# Side-chain changes in an antibody Fv against Mobilization protein

Target, Mobilization protein: MSRTLEQKIADAEARLQRLKAKSRSLDTAQKVIVGAALLAKARKPEEVQLRAWLLQFLKAEVTRQADVTRILPLINELEALPEQ

Starting heavy and light chains, each numbered sequentially: VH: QVQLVQSGAEVKKPGSSVKVSCKASGGTSNNYADGWVRQAPGQGLEWVGSVFPNIGPANYARKFQGRVTITADKSSNIAYMELTSLRFEDTAVYYCAREQFRRSTSGRPRLTFFIDVWGQGTTVTVSS VL: QSALTQPPSASGSPGQSVTISCTGTYNDTGWDDYVSWYQQHAGKVPKLMIFEDSKRPSGVPDRFSGSKSGNTASLTVSGLQAEDEADYYCSSYVSGEPGLVFGGGTKLTVL

A model of the two together, with the target as the first chain:
């Protein structure tokens, strides 16, 4: 069976898009793992300085309004935790 | 009550380095960072940077990034600020400052930062 | 240039009230910033006068008051006395900065 050149191009493009999707999925999982580990530590009552540093870091680095809006519930949770 | 006592005045040449120490005394919580603020003659207060002594990371004002190192030795309660590649405009009084942080008590809780205790200041003079 | 803008000077006569402003971006992101105020007499170390926008530490007279509305914080000194002659600095932890920022300072003169 002979596929047209256009069919071969379409098949290669589909394979490329699947590999890109896999790469994006791995990247997302890595960010979630790193974030979960950091937040698990920052939520411990005794980690008052880590929480303060993390909040300072986020305030310095997360400046786009859409991103601030999305993390505000997390920020509110961290800022409500006991100071010691 | 916390008291902050700094090392003595320094006279330095351009291109050299200075390291100022700040010893804390008195009982304290862990709700602080060891901060540094400077004031050039006739000028305003300028934040240099801070360190969280229990976890170790430091933050620096952008103009000092790459020339300043702020450290703390939790076991001795001494914080240090080292400034390298000194210039004439680095002539200033350098204050250590305890940056207290606490949860606000009105509305939605927020983490607030303020300086409740200042060291006596260390004059650093950069001259040829 | 600071992210916090103060007038360079202010003045009043004894017994009057003086208000010093500090303009920033406290409410631009929905992550509100709190303001602190520091008094510095000539040749002396700074002293905390106000924290959390409006709270006074123990030992600060109640004639010093702070407020914040929108993007402007204010320090009001009522019943002005000669000893209030000093430099006053606002400070805040503002979005996009790695730590505390100071305003440029306001020299308060008592006439």
């Amino acid at each position: 069976m002979s596929r047209t050149l256009e069919q071969k191009i379409a098949d290669a493009e589909a394979r490329l898009q699947r590999l890109k999707a896999k790469s994006r999925s791995l990247d997302t999982a890595q960010k979630v793992i790193v974030g979960a580990a950091l937040l698990a530590k920052a939520r411990k009552p005794e980690e008052v300085q880590l929480r303060a540093w993390l909040l300072q870091f986020l305030k310095a680095e997360v400046t786009r309004q859409a991103d601030v809006t999305r993390i505000l519930p997390l920020i509110n949770e961290l800022e409500a935790l006991p100071e010691q | 009550q916390v008291q902050l006592v700094q090392s003595g005045a320094e006279v330095k040449k351009p291109g050299s380095s200075v390291k100022v120490s700040c010893k804390a005394s008195g009982g304290t919580s862990n709700n602080y960072a060891d901060g540094w603020v400077r004031q050039a003659p006739g000028q305003g207060l300028e934040w240099v940077g801070s360190v969280f002594p229990n976890i170790g990371p430091a933050n620096y004002a952008r103009k000092f990034q790459g020339r300043v190192t702020i450290t703390a030795d939790k076991s001795s309660n001494i914080a240090y600020m080292e400034l390298t590649s000194l210039r004439f405009e680095d002539t200033a009084v350098y204050y250590c400052a305890r940056e207290q942080f606490r949860r606000s008590t009105s509305g939605r809780p927020r983490l607030t930062f303020f300086i409740d205790v200042w060291g006596q200041g260390t004059t650093v003079t950069v001259s040829s | 240039q600071s992210a916090l803008t103060q007038p360079p000077s202010a003045s009043g006569s004894p017994g009057q009230s003086v208000t010093i402003s500090c303009t920033g971006t406290y409410n631009d992101t929905g992550w509100d910033d709190y303001v602190s105020w520091y008094q510095q007499h000539a040749g002396k170390v700074p002293k905390l006068m106000i924290f959390e926008d409006s709270k006074r530490p123990s030992g600060v007279p109640d004639r010093f008051s702070g407020s914040k509305s929108g993007n402007t914080a204010s320090l009001t000194v009522s019943g002005l006395q000669a000893e209030d002659e000093a430099d006053y600095y606002c400070s805040s932890y503002v979005s996009g900065e790695p730590g505390l920022v100071f305003g440029g300072g306001t020299k308060l003169t008592v006439l």

All structures here are predictions, and the binding outcomes are computed from them rather than measured.

## Light G30A

Light Gly30, in CDR-L1, only grazes target Leu72. Predicted binding is reduced after G30A, so the starting sequence remains the working design. Alanine rests against Leu72, but light Thr29 loses its backbone hydrogen bond to target Gln65 and light Trp31 shifts. The loop may need glycine's flexibility.

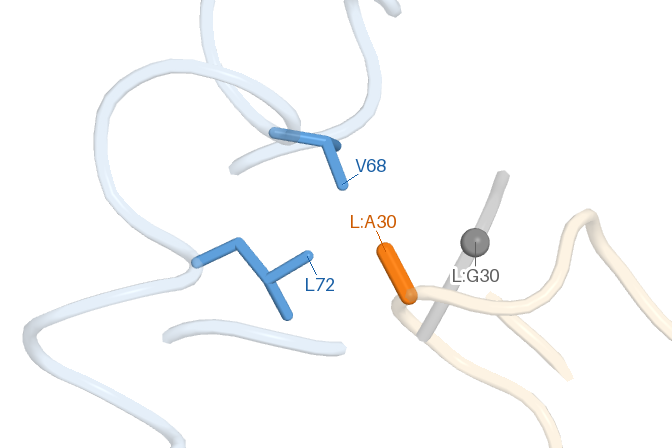
Light G30A beside target Val68 and Leu72, with the old side chain gray, the new one orange and target residues blue. Dashes in these pictures mark polar contacts in a single prediction; the description keeps to bonds found in a majority of the models.

## Heavy R110F

Heavy Arg110, in CDR-H3, hydrogen-bonds to target Asn76 and forms a salt bridge with Glu79. With R110F, the modelled complex seems just as tightly bound, and the change is not kept. Phenylalanine lies against target Leu55, Leu72 and Ile75, so hydrophobic contact may offset the lost polar bonds.

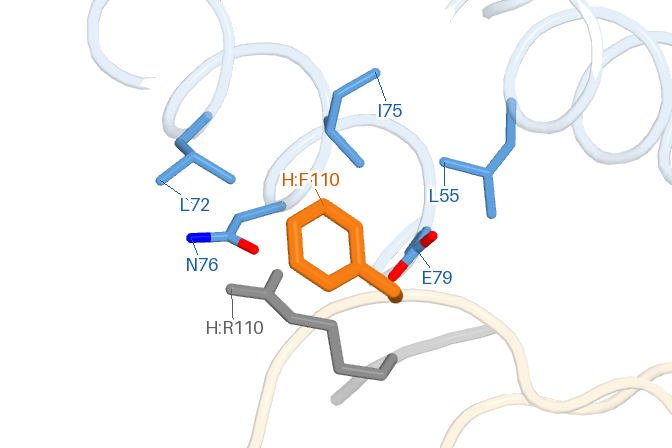
Heavy R110F with target Leu55, Leu72, Ile75, Asn76 and Glu79.

## Heavy R108N

Heavy Arg108, also in CDR-H3, leans on target Asn76. The predicted effect of R108N is unfavorable, and arginine stays. The shorter asparagine makes no lasting contact. Reach may matter, but the R110F mutant loses the same contact without penalty, so this explanation is incomplete.

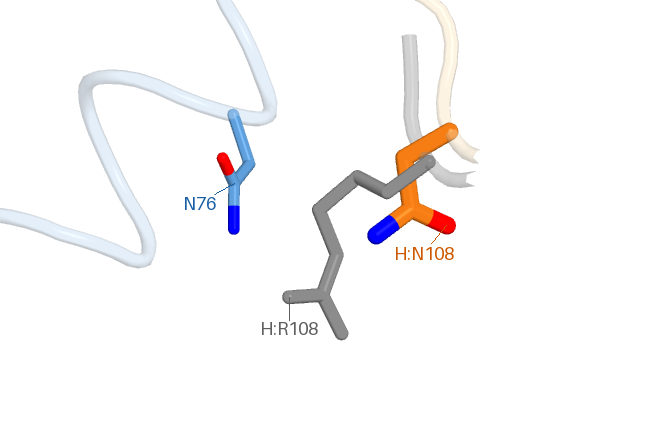
Heavy R108N with target Asn76.

## Heavy N59Q, R103L and R108Q

Heavy Asn59, in CDR-H2, hydrogen-bonds to target Gln56. In CDR-H3, Arg103 bonds to the backbone of target Ala80 and Leu81, and Arg108 touches target Asn76. Together the changes seem to hurt predicted binding severely and are dropped. The mutant has no reliably modelled placement on the target, so no single change can be blamed.

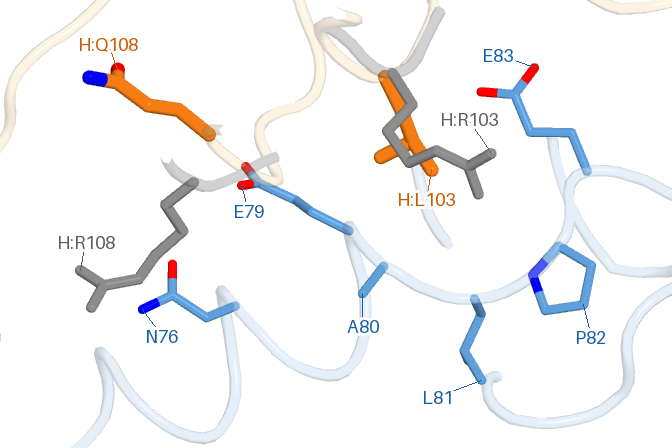
Heavy R103L and R108Q with target Asn76 and Glu79 through Glu83.

## Light Y93E

Light Tyr93, in CDR-L3, contacts and hydrogen-bonds to target Gln56 and Lys59. Predicted binding is about unchanged after Y93E, and the working design stands. Glutamate retains only contact with Lys59, without a salt bridge, which suggests that the ring is dispensable.

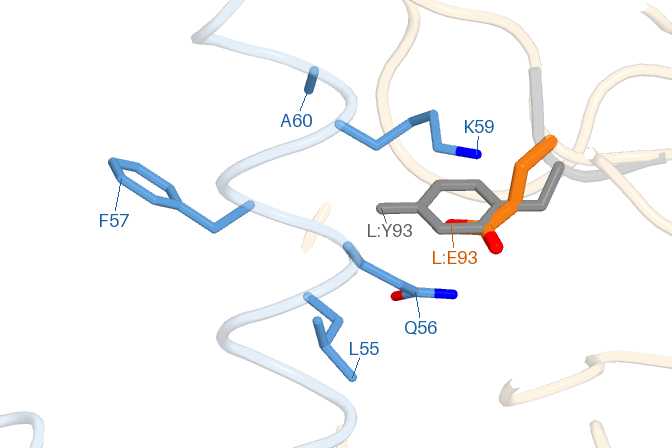
Light Y93E with target residues including Gln56 and Lys59.

## Heavy R102Y and R110L, light S95W

Heavy Arg102 brushes target Glu83, heavy Arg110 bonds to target Asn76 and Glu79, and light Ser95 brushes target Lys59. With these changes, the modelled complex seems more loosely bound, and none is kept. Tyrosine remains peripheral, and leucine touches Glu79 without the polar bonds. The new tryptophan reaches target Lys59, Val68 and Ile75, while light Trp31 loses target Leu55 and Leu58. The rings may compete for one surface, though the changes are not separated.

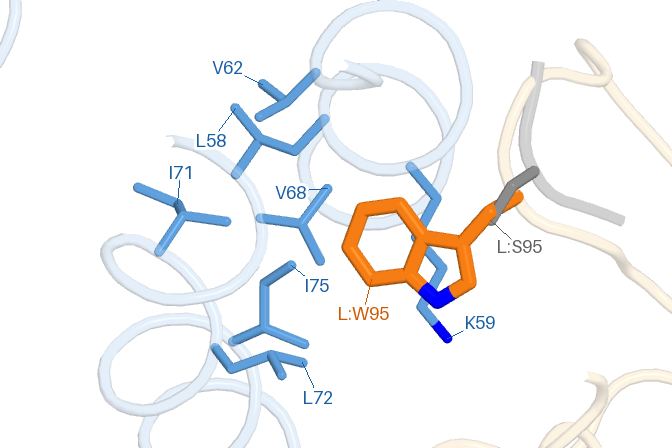
Light S95W with target residues including Lys59, Val68 and Ile75.

## Heavy F52W, F101W and R103Q

Heavy Phe52 (CDR-H2) covers target Gln49, Ala52, Trp53 and Gln56. Heavy Phe101 (CDR-H3) covers target Val48, Gln49 and Ala52, and heavy Arg103 binds around target Ala80. The predicted effect is unfavorable, and the mutant is set aside. Heavy Trp101 keeps the old contacts and Gln103 still bonds to the target backbone, but heavy Trp52 and Asn54 both lose target Gln49. The larger rings may crowd this site.

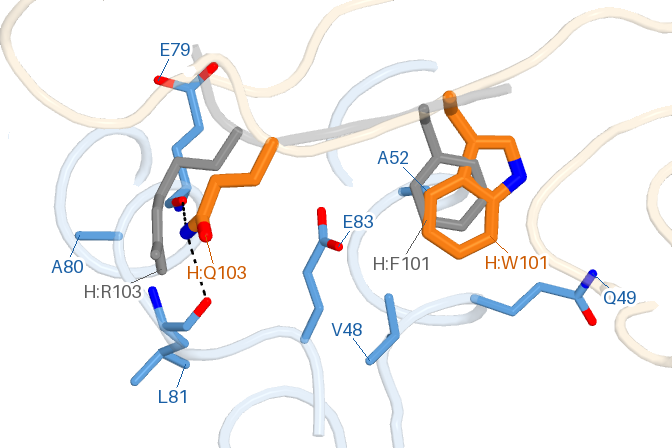
Heavy R103Q and F101W with target residues including Val48, Gln49, Ala52 and Glu83.

## Heavy R108V, light G96S and E97Y

Heavy Arg108 touches target Asn76. In CDR-L3, light Gly96 shares a backbone hydrogen bond with target Lys59, and light Glu97 skims target Ala60. The combination seems to hurt predicted binding and is discarded. Valine makes no stable contact, serine loses the backbone bond, and tyrosine stays marginal. Either loss could contribute, as could heavy Arg110 releasing its polar bonds.

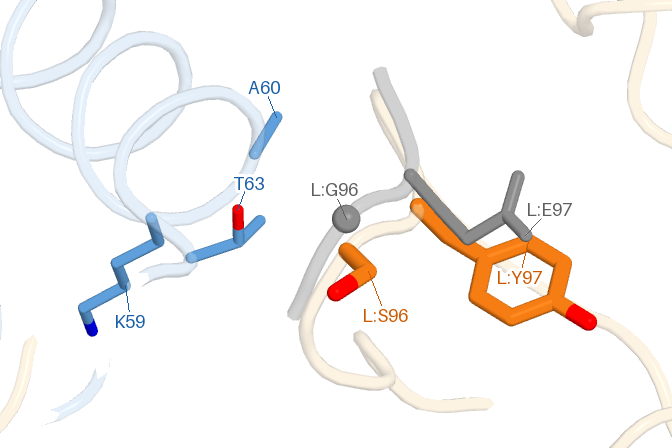
Light G96S and E97Y with target Lys59, Ala60 and Thr63.

## Light W31E

Light Trp31, in CDR-L1, lies against target Leu55, Leu58, Lys59 and Ile75 and hydrogen-bonds to Glu79. Predicted binding is reduced after W31E, so tryptophan stays. Glutamate finds no consistent partner, and heavy Arg108 and Arg110 also lose contacts. A smaller, charged side chain probably cannot replace a broad ring on this largely hydrophobic patch.

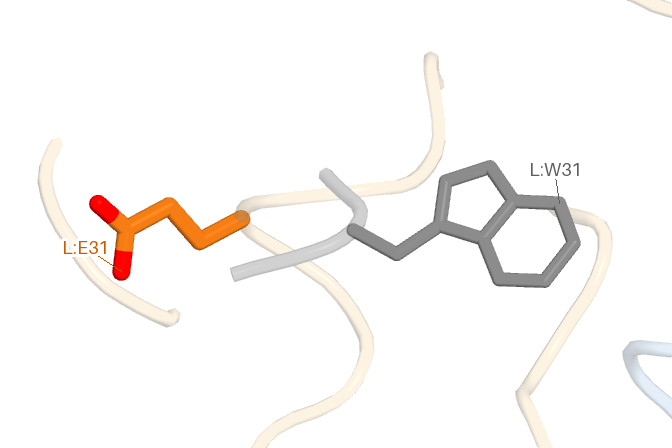
Light W31E, with the old binder laid onto the new pose and no target residue close enough to draw.

## Heavy R103P, light T29V and Y93R

Heavy Arg103 bonds to the target backbone at Ala80 and Leu81, light Thr29 to target Gln65, and light Tyr93 to target Gln56 and Lys59. With all three changed, the modelled complex seems just as tightly bound, and the working design stands. The hydrogen bonds give way to simple contact: proline with target Glu83, valine with Gln65 and Val68, and arginine with Lys59. Those bonds appear replaceable, although gains could mask losses.

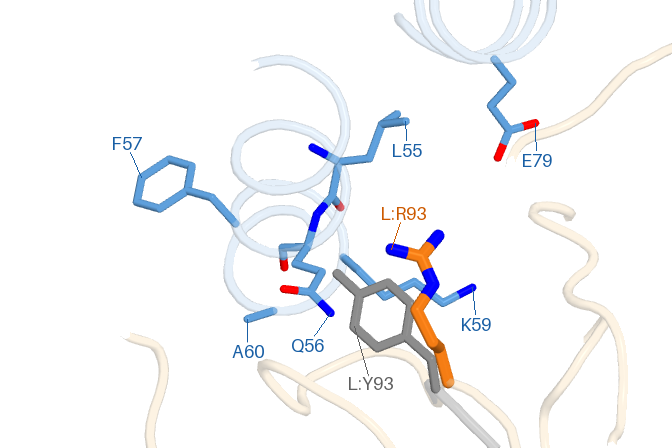
Light Y93R with target residues including Gln56 and Lys59.

## Heavy P57L

Heavy Pro57, in CDR-H2, rests on target Trp53. The predicted effect of P57L is favorable, and this mutant becomes the working design. Leucine contacts the same ring, while light Trp31 gains target Val68 and Ile71 and heavy Arg110 loses its bond to target Asn76. Leucine may cover the indole better, or removing proline may relax the loop.

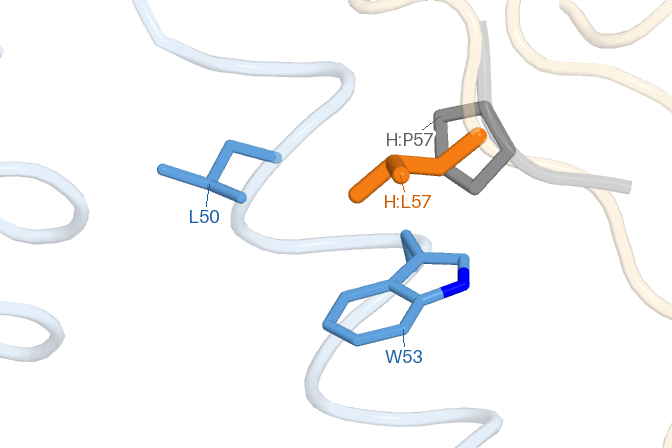
Heavy P57L with target Leu50 and Trp53.

## Heavy R110H

In the new working design, heavy Arg110 simply rests against target Glu79. R110H seems neutral for predicted binding and is not adopted here. Histidine only skims target Lys59 and Glu79, suggesting that this side chain contributes little.

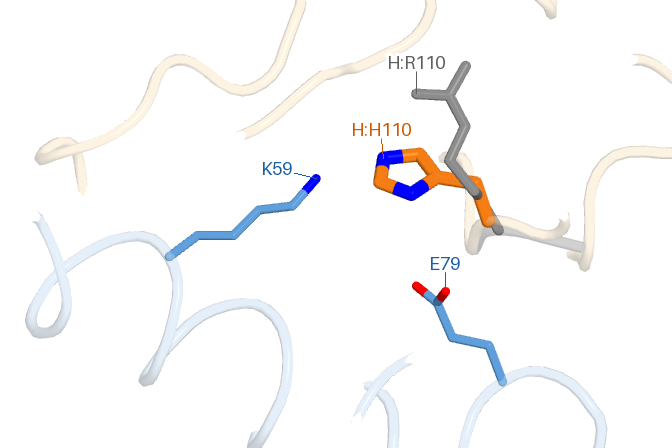
Heavy R110H with target Lys59 and Glu79.

## Heavy R110H, light P98Y and L100A

Heavy Arg110 touches target Glu79. In CDR-L3, light Pro98 grazes target Gln56 and Ala60, and light Leu100 has no regular contact. Predicted binding is improved after these changes, and all three enter the working design. Tyrosine lies against target Ala60 and Glu61 and hydrogen-bonds to Glu61, while light Asp32 gains a backbone bond to target Lys59. Histidine touches Glu79, and alanine stays clear of the target. Since R110H alone is neutral, the light pair probably supplies the gain. Tyrosine's reach and hydroxyl offer an explanation, but its effect is not separated from that of L100A.

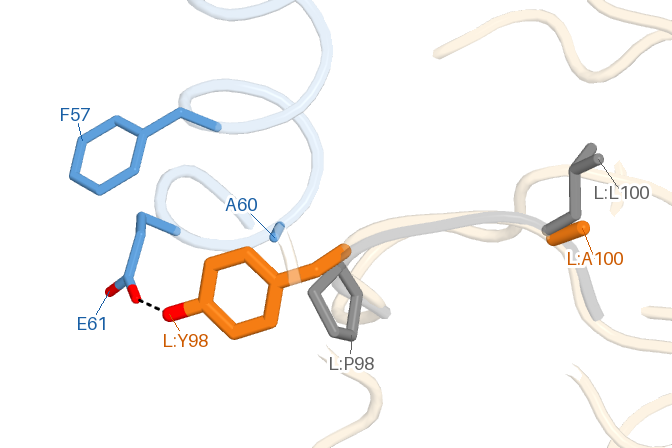
Light P98Y and L100A with target Phe57, Ala60 and Glu61.

## Heavy H110R

Heavy His110 sits against target Glu79. With H110R, the modelled complex seems just as tightly bound, and histidine stays. Arginine restores the salt bridge to Glu79 without evident benefit, perhaps because pairing the charges barely repays their loss of water.

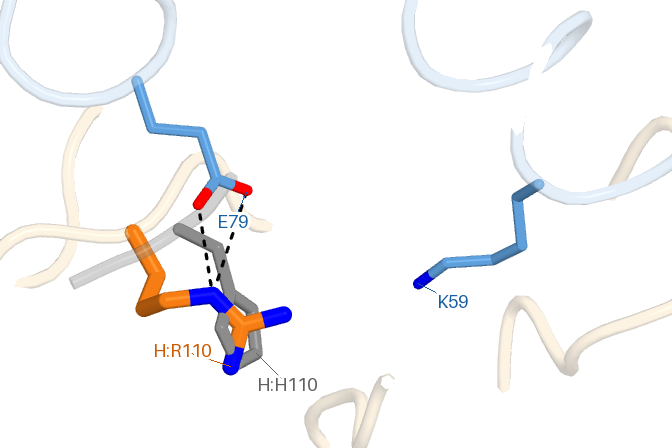
Heavy H110R with target Lys59 and Glu79.

## Heavy F101L

Heavy Phe101 spans target Val48, Gln49 and Ala52. The predicted effect of F101L is unfavorable, so phenylalanine is retained. Leucine reaches only Ala52, and heavy Pro53, Ile55 and Phe113 each lose contact with part of the same target stretch. The flat ring probably both covers this surface and steadies the surrounding loops.

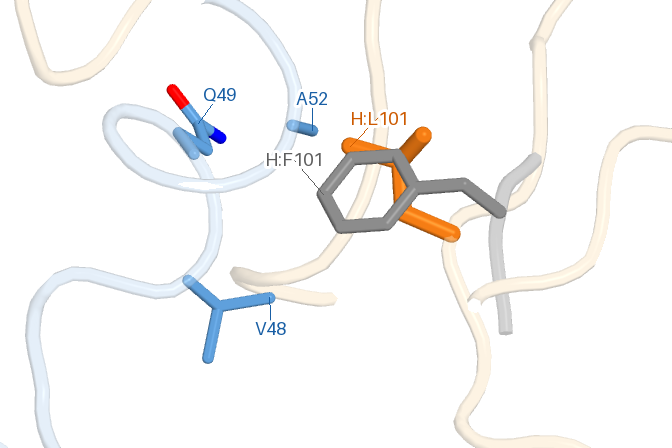
Heavy F101L with target Val48, Gln49 and Ala52.

## Heavy L57I and A58L, light T29L

Heavy Leu57 lies on target Trp53, to which heavy Ala58 now makes a backbone hydrogen bond. Light Thr29 grazes target Thr63, Gln65 and Val68. The combination seems to hurt predicted binding greatly and is rejected. Light Leu29 engages those residues more fully, and heavy Ile57 keeps Trp53. However, heavy Leu58 and Asn59 lose their bonds to Trp53, and heavy Phe101 leaves target Val48 and Gln49. Distortion of CDR-H2 is plausible, but no change is tested alone.

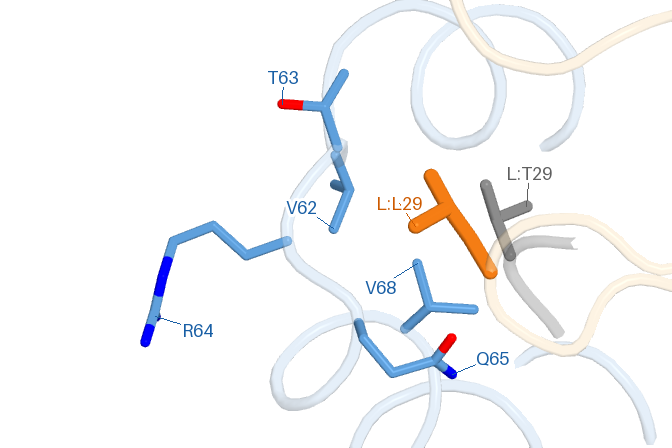
Light T29L with target Val62 through Gln65 and Val68.

## The resulting design

The best design carries heavy P57L and R110H with light P98Y and L100A. It is predicted to bind far better than the start, with moderate confidence in the modelled interface.

Its sequence: VH: QVQLVQSGAEVKKPGSSVKVSCKASGGTSNNYADGWVRQAPGQGLEWVGSVFPNIGLANYARKFQGRVTITADKSSNIAYMELTSLRFEDTAVYYCAREQFRRSTSGRPHLTFFIDVWGQGTTVTVSS VL: QSALTQPPSASGSPGQSVTISCTGTYNDTGWDDYVSWYQQHAGKVPKLMIFEDSKRPSGVPDRFSGSKSGNTASLTVSGLQAEDEADYYCSSYVSGEYGAVFGGGTKLTVL

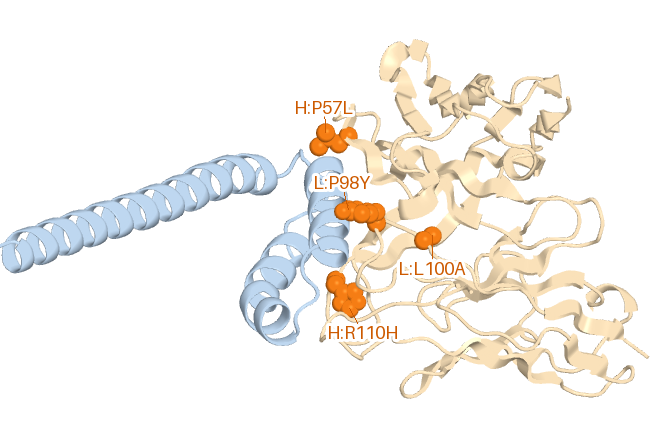
The final complex, with the target pale blue, the binder pale orange and side chains that differ from the start as orange spheres.

## What the predictions favor

On the helical target surface from Val48 to Gln56, the predictions favor hydrophobic cover: phenylalanine at heavy 101 and leucine at heavy 57, against target Trp53. Heavy Phe52, Ala58 and Asn59 also engage Trp53 and are best retained, though each is changed only in combination.

The target patch around Leu58, Val68 and Ile75 favors a large aromatic residue, light Trp31, with glycine before it. Light Tyr98, introduced with Ala100, extends the interface to target Ala60 and Glu61. Target Lys59 is held by light-chain backbone bonds and a salt bridge from light Asp33.

Heavy 110 tolerates arginine, histidine or phenylalanine, and light 93 tolerates glutamate. The predictions disfavor shortening heavy Arg108 to asparagine, shrinking heavy Phe101, and placing an acid at light 31. Combinations that add bulk beside established aromatic contacts also fare poorly, so a new contact is worth having mainly when its neighbors keep theirs.